Side-chain changes in a minibinder against a putative 3-methyladenine DNA glycosylase

The target was a bacterial putative 3-methyladenine DNA glycosylase.

Target sequence: MRTIGRTFFERPTVDVARGLLGKILVHGRCSGTIVETEAYLGLADGAAHASRGITERTRVIFGPPGHAYVYLIYGMHECLNLVAEPDGVPGCVLIRALEPLSGVGEMHNRRPGARLDKNLCSGPGKLTRAMGITRAQNGVDITRGDLVVRDPLCNARIEIEVTPRIGIRHCADWPLRFLIKGNPCVSVSRAAR

Starting binder sequence: SELERYKRFAKSLKNAIEQYEEDLKEAKEAGNKKMYKGTKRQLKEIKQFYFLFLFKIFIALFQ

All structures and binding effects described here were predicted by computation, and none was measured.

The first mutant changed binder Leu13 to Phe, Ala16 to Thr, Lys34 to Arg and Gln42 to Asp, and was expected to hurt binding greatly. Leu13 had rested on target Pro175 and Ala16 on target Trp174, while Lys34 only grazed the surface. Gln42 had lain against target Leu41, Leu43 and Val89, hydrogen-bonding to the Leu41 backbone. A carboxylate may suit those nonpolar neighbours poorly, but the mutant could not be placed reliably and no single change could be blamed. The starting sequence remained the working design.

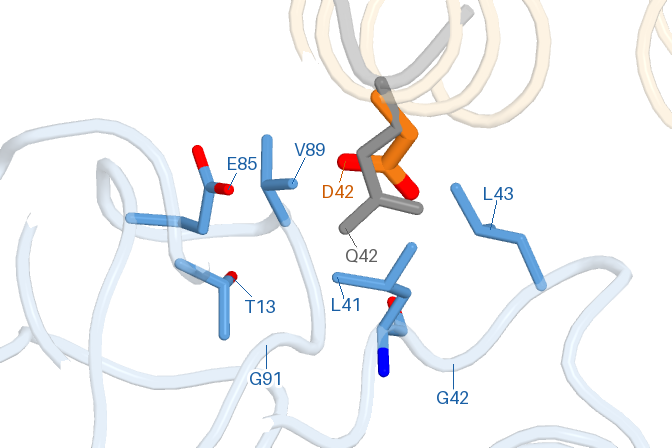
Binder Gln42 to Asp is overlaid on the earlier pose near target Leu41, Leu43 and Val89, with the old side chain gray, the new one orange and target residues blue. Each close-up shows one of several predicted models, with close polar atoms joined by dashes; the description keeps to bonds found in a majority of the models.

Changing binder Arg41 to Lys and Gln42 to Met was expected to hurt. Arg41 had formed a salt bridge with target Glu85 and a hydrogen bond to the target Glu10 backbone. Lysine keeps the charge but has fewer ways to donate hydrogen bonds, and methionine lacks glutamine's amide. Either loss might have mattered, though the new contacts were uncertain.

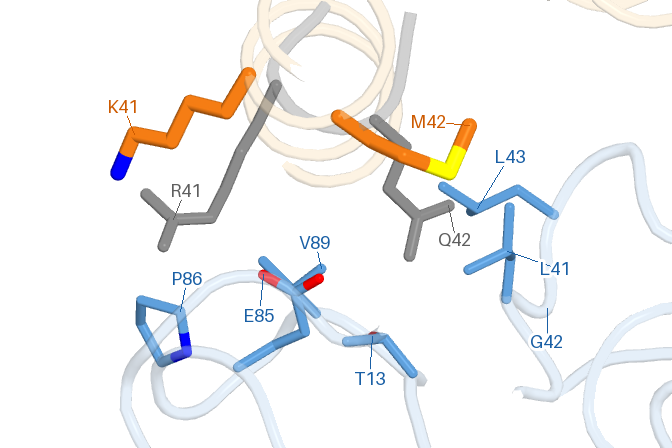
Binder Arg41 to Lys and Gln42 to Met are overlaid on the earlier pose beside target Leu41, Glu85 and Pro86.

Binder Phe9 to Tyr with Glu45 to Ala was expected to help. Tyr9 kept the ring contacts with target Pro164 and Pro175. Ala45 still touched target Pro12, giving up a hydrogen bond to the target Thr13 backbone but removing a negative charge near target Glu85. Relief of that repulsion may have contributed, even though binder Arg41 lost its salt bridge. Both changes entered the working design.

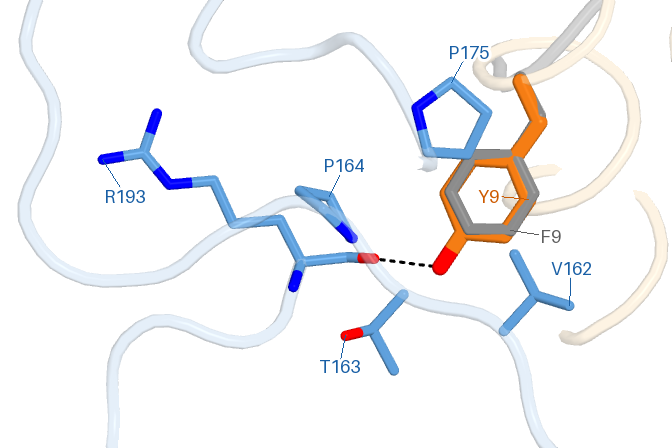
Binder Phe9 to Tyr is shown with target Val162, Pro164 and Pro175.

The next mutant, binder Asp23 to Glu with Ile46 to Ala, was expected to hurt severely. Asp23 had hydrogen-bonded to the target Ala44 backbone, and Ile46 had leaned on target Leu41. Lengthening the acid could have disturbed the bond, and alanine could have left a gap, but no dependable arrangement emerged to tell these apart.

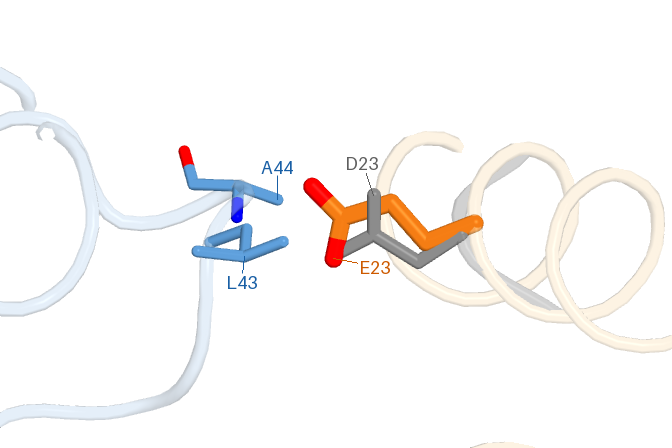
Binder Asp23 to Glu is overlaid on the earlier pose near target Leu43 and Ala44.

On its own, binder Gln19 to Lys was expected to help, and it was carried forward. Both side chains lay against target Trp174. Lysine's long hydrocarbon stem and positive tip can suit an aromatic ring, which is a possible explanation, although no new contact appeared.

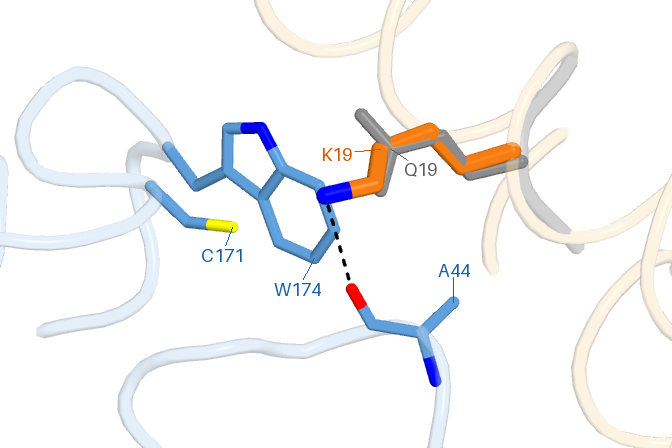
Binder Gln19 to Lys appears with target Ala44, Cys171 and Trp174.

Little difference was expected from binder Ala16 to Ile. The larger residue still met target Trp174. Elsewhere, binder Ile46 reached target Val14, while binder Tyr20 lost its hydrogen bond to the target Gly42 backbone. Gains and losses may have cancelled, and the working design kept alanine.

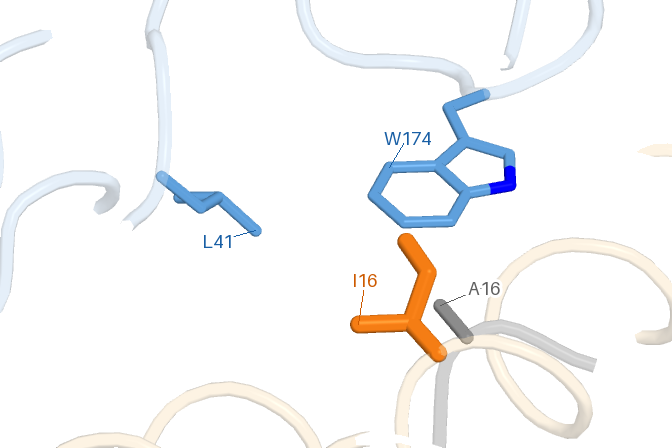
Binder Ala16 to Ile is shown beside target Leu41 and Trp174.

Together, binder Asp23 to Tyr and Gln42 to Met were expected to hurt greatly. In the working design, Asp23 met target Ala44, and Gln42 by now hydrogen-bonded to target Glu85 and the Pro90 backbone. The mutant sat differently, with Tyr23 at target Val14 and Asp15, and Met42 at target Leu41, Trp174 and Leu176. These new contacts reflected a displaced binder, and the pair was dropped.

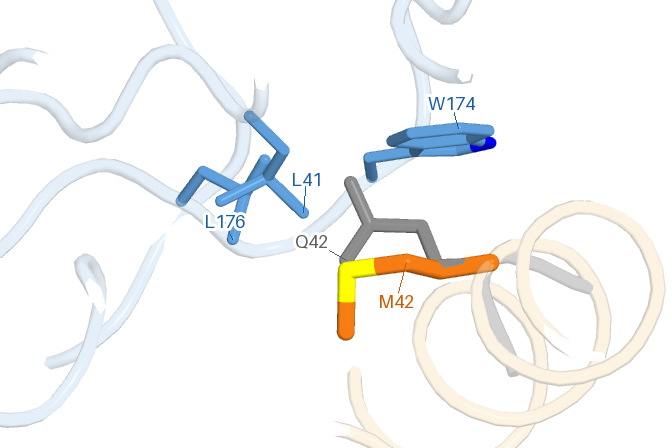
Binder Gln42 to Met is shown near target Leu41, Trp174 and Leu176, with the old binder overlaid on the new pose.

A mutant combining binder Tyr9 to Leu, Ala16 to Val, Lys19 to Thr and Arg41 to Glu was expected to hurt badly. It removed the ring lying on target Pro164 and Pro175, altered side chains facing target Trp174, and put an acid where arginine had bonded to the target Glu10 backbone. Repulsion in this acidic region was plausible, but the binder's position was too uncertain to confirm it.

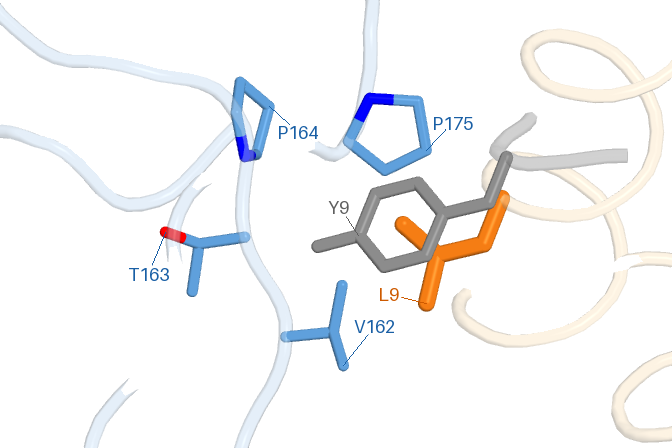
Binder Tyr9 to Leu appears with target Val162, Pro164 and Pro175.

Pairing binder Gln42 to Met with Ile46 to Val was expected to hurt. Met42 traded the hydrogen bonds to target Glu85 and Pro90 for nonpolar contact with target Leu41, which the shorter Val46 now scarcely reached. The new packing apparently did not repay the losses in this setting, and the working design stood.

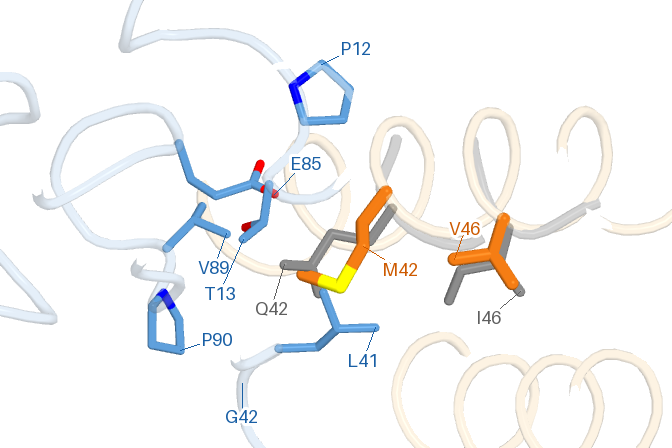
Binder Gln42 to Met and Ile46 to Val are shown with target Leu41, Glu85 and Pro90.

Binder Ser12 to Leu, Tyr20 to Met, Asp23 to Met and Gln42 to Asn were jointly expected to hurt a great deal. Each original residue had made hydrogen bonds, with partners including target Asp173, Gly42, Ala44 and Glu85, respectively. Disturbing them all at once may have been too much, and the mutant had no trustworthy placement.

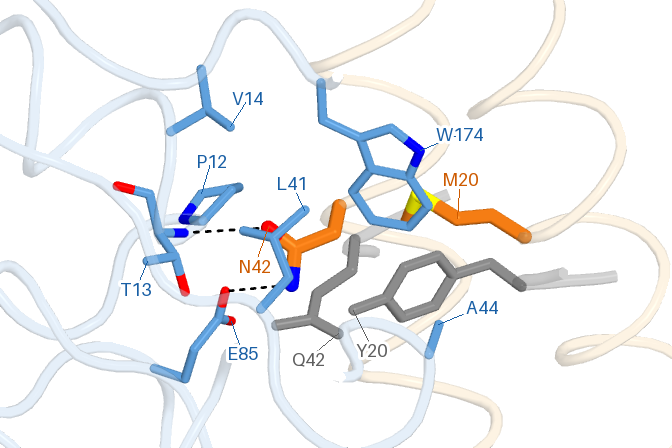
Binder Tyr20 to Met and Gln42 to Asn appear among target Leu41, Ala44, Glu85 and Trp174.

Binder Ser12 to Ala, Gln42 to Met, Ile46 to Val and Phe49 to Leu were jointly expected to help, and all four joined the working design. Ala12 lost serine's hydrogen bonds to target Asp173 but stayed against it and target Trp174. Met42 touched target Leu41 and Glu85, while Val46 made only glancing contact. Leu49 kept target Phe178 but let go of target Val162 and Pro175. Because the changes at 42 and 46 had been unfavorable as a pair in this same background, the reversal pointed to Ala12, Leu49 or both. Smaller side chains may have let the helices settle better, though the contacts did not establish this.

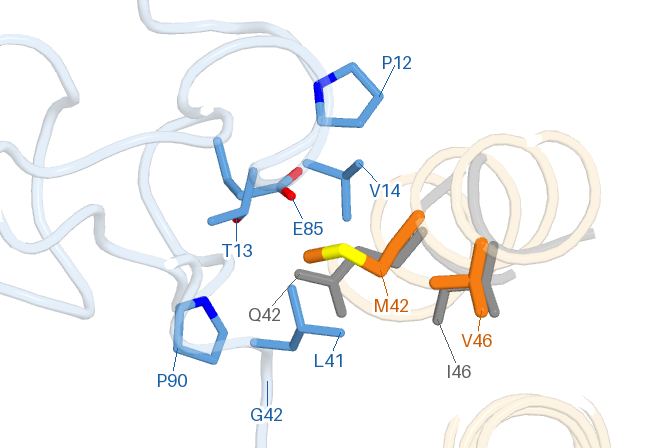
Binder Gln42 to Met and Ile46 to Val are shown near target Val14, Leu41 and Glu85.

The mutant carrying binder Asp23 to Gln and Thr39 to Leu was expected to help. Gln23 exchanged a hydrogen bond to the target Ala44 backbone for packing against target Leu43 and Ala44. Leu39 also reached Leu43, whereas threonine had made no lasting contact. Better coverage of this nonpolar side chain was a likely reason, and both changes were kept.

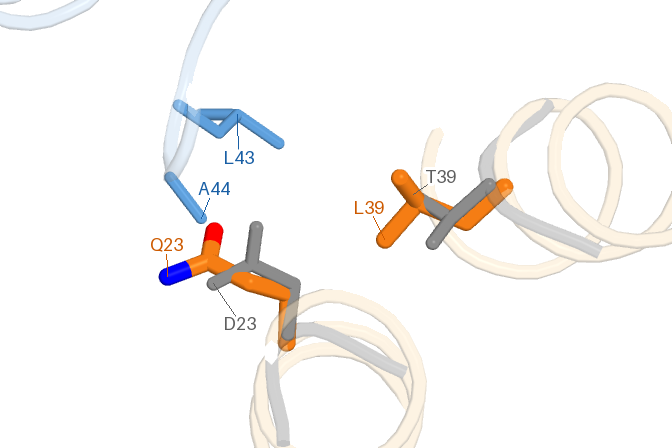
Binder Asp23 to Gln and Thr39 to Leu appear beside target Leu43 and Ala44.

Changing binder Gln23 to Tyr was expected to hurt sharply. Tyrosine touched target Leu43 and Ala44 just as glutamine had, so the contacts did not explain the result. A rigid ring may fit poorly here, consistent with the earlier Tyr23 mutant, and glutamine stayed.

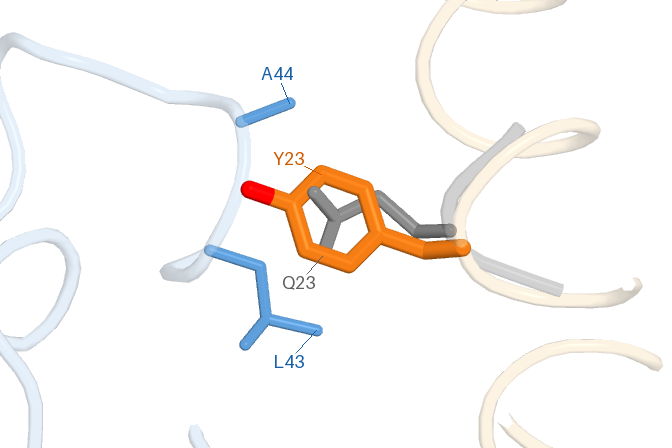
Binder Gln23 to Tyr is shown with target Leu43 and Ala44.

Binder Gln48 to Glu was expected to leave binding about the same. Glutamine had no steady partner, and glutamate brought a like charge near target Asp15. Water at the edge of the interface may have softened the repulsion. The change was not adopted.

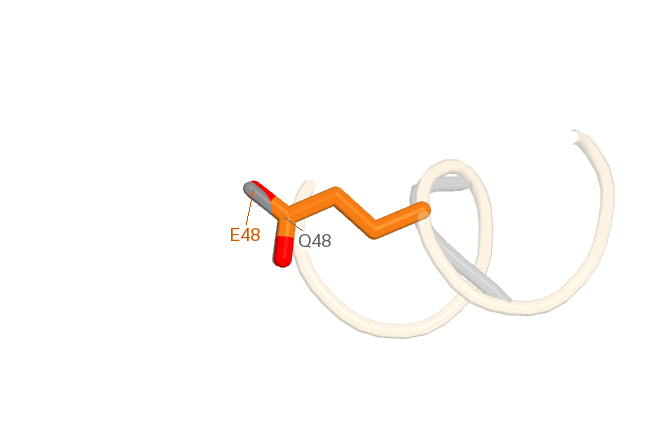
Binder Gln48 to Glu is shown with no target residue close enough to draw.

The single change of binder Ala12 to Trp was expected to hurt severely. Alanine had nestled against target Asp173 and Trp174, and the mutant could no longer be positioned with confidence. There was probably too little room for an indole ring against that loop.

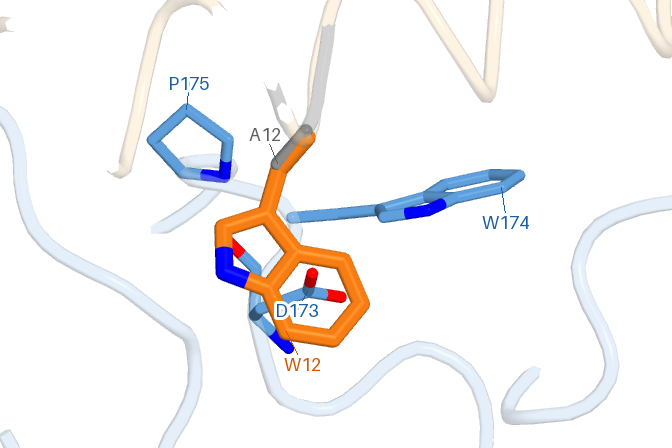
Binder Ala12 to Trp is overlaid on the earlier pose at target Asp173, Trp174 and Pro175.

The single change of binder Tyr20 to Leu was expected to help, and it passed into the working design. Tyrosine had touched target Leu41, Ala44 and Trp174 and hydrogen-bonded to the backbone at target Gly42 and Asp45. Leucine kept only Ala44. Meanwhile, binder Lys19 regained target Trp174 and binder Met42 regained target Glu85, although binder Leu39 slipped off target Leu43. The contacts alone did not account for the gain; leucine's smaller size or its preference for helices may have contributed.

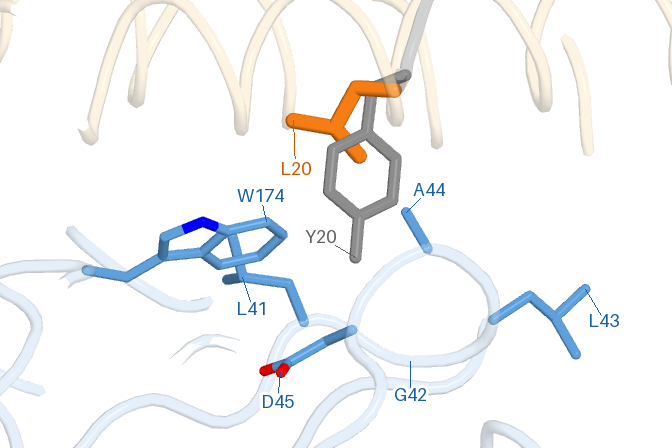
Binder Tyr20 to Leu appears among target Leu41, Gly42, Ala44 and Trp174.

Combining binder Arg8 to Glu with Ala12 to Phe was expected to hurt. Neither residue at position 8 held a steady contact. Phe12 met target Asp173 and Trp174 as alanine had, but binder Tyr9 lost touch with target Thr163, suggesting that the added bulk nudged the helix.

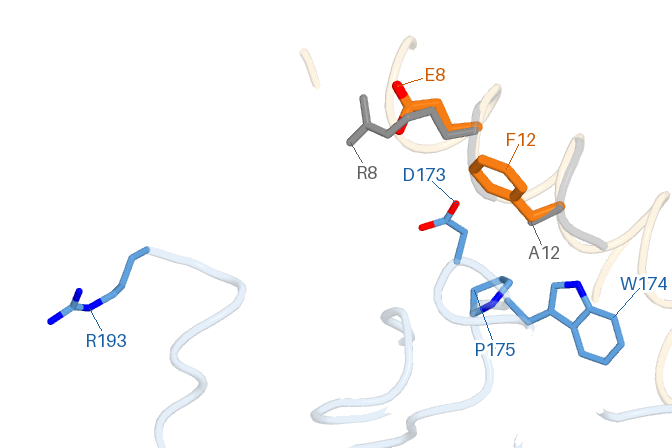
Binder Arg8 to Glu and Ala12 to Phe are shown near target Asp173, Trp174 and Arg193.

Alone, binder Arg8 to Glu was expected neither to help nor to hurt appreciably, and it was not kept. The position again had no steady partner. This pointed to Phe12 as the source of the preceding setback.

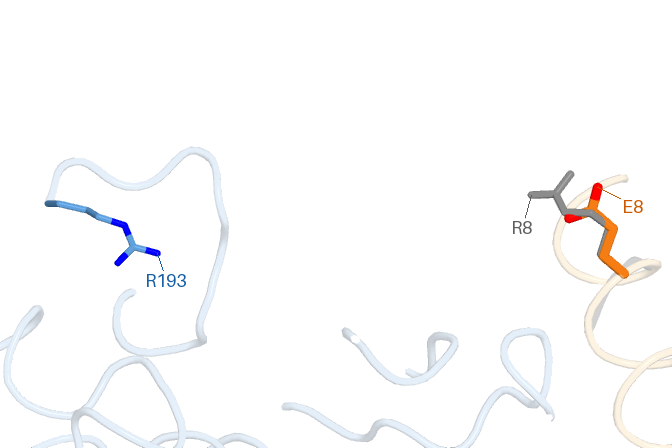
Binder Arg8 to Glu is shown with target Arg193.

The best design overall carried binder Tyr9, Ala12, Lys19, Leu20, Gln23, Leu39, Met42, Ala45, Val46 and Leu49. It was predicted to bind far better than the start, with a confidently modelled interface.

Final binder sequence: SELERYKRYAKALKNAIEKLEEQLKEAKEAGNKKMYKGLKRMLKAVKQLYFLFLFKIFIALFQ

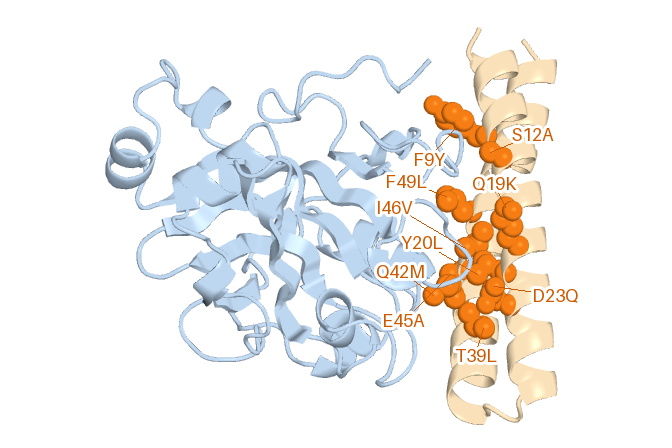
The whole final complex is shown with the target pale blue, the binder pale orange and side chains that differ from the start as orange spheres.

Against this target, the predictions favored largely nonpolar packing by side chains of suitable size. On the binder's first helix, that meant an aromatic ring at 9 against target Pro164 and Pro175, supported by leucine at 13, and a small residue at 12 against target Asp173 and Trp174. That tryptophan accepted alanine or isoleucine at binder position 16 and preferred lysine to glutamine at 19. Leucine at 20 and glutamine at 23 suited the target loop around Ala44.

On the second helix, the favored design placed Met35 over target Leu43, Val89 and Pro90, Arg41 at the target Glu10 backbone, and an uncharged Ala45 on target Pro12. Binder Met42, Leu49 and Phe53 covered target Leu41, Phe178 and Val162, respectively. None of these choices was tested alone, and Met42 appeared in both gains and losses. The predictions argued most clearly against bulky rings at binder position 12 and tyrosine at 23, and more tentatively against acids at 41, 42 or 45, near target Glu85.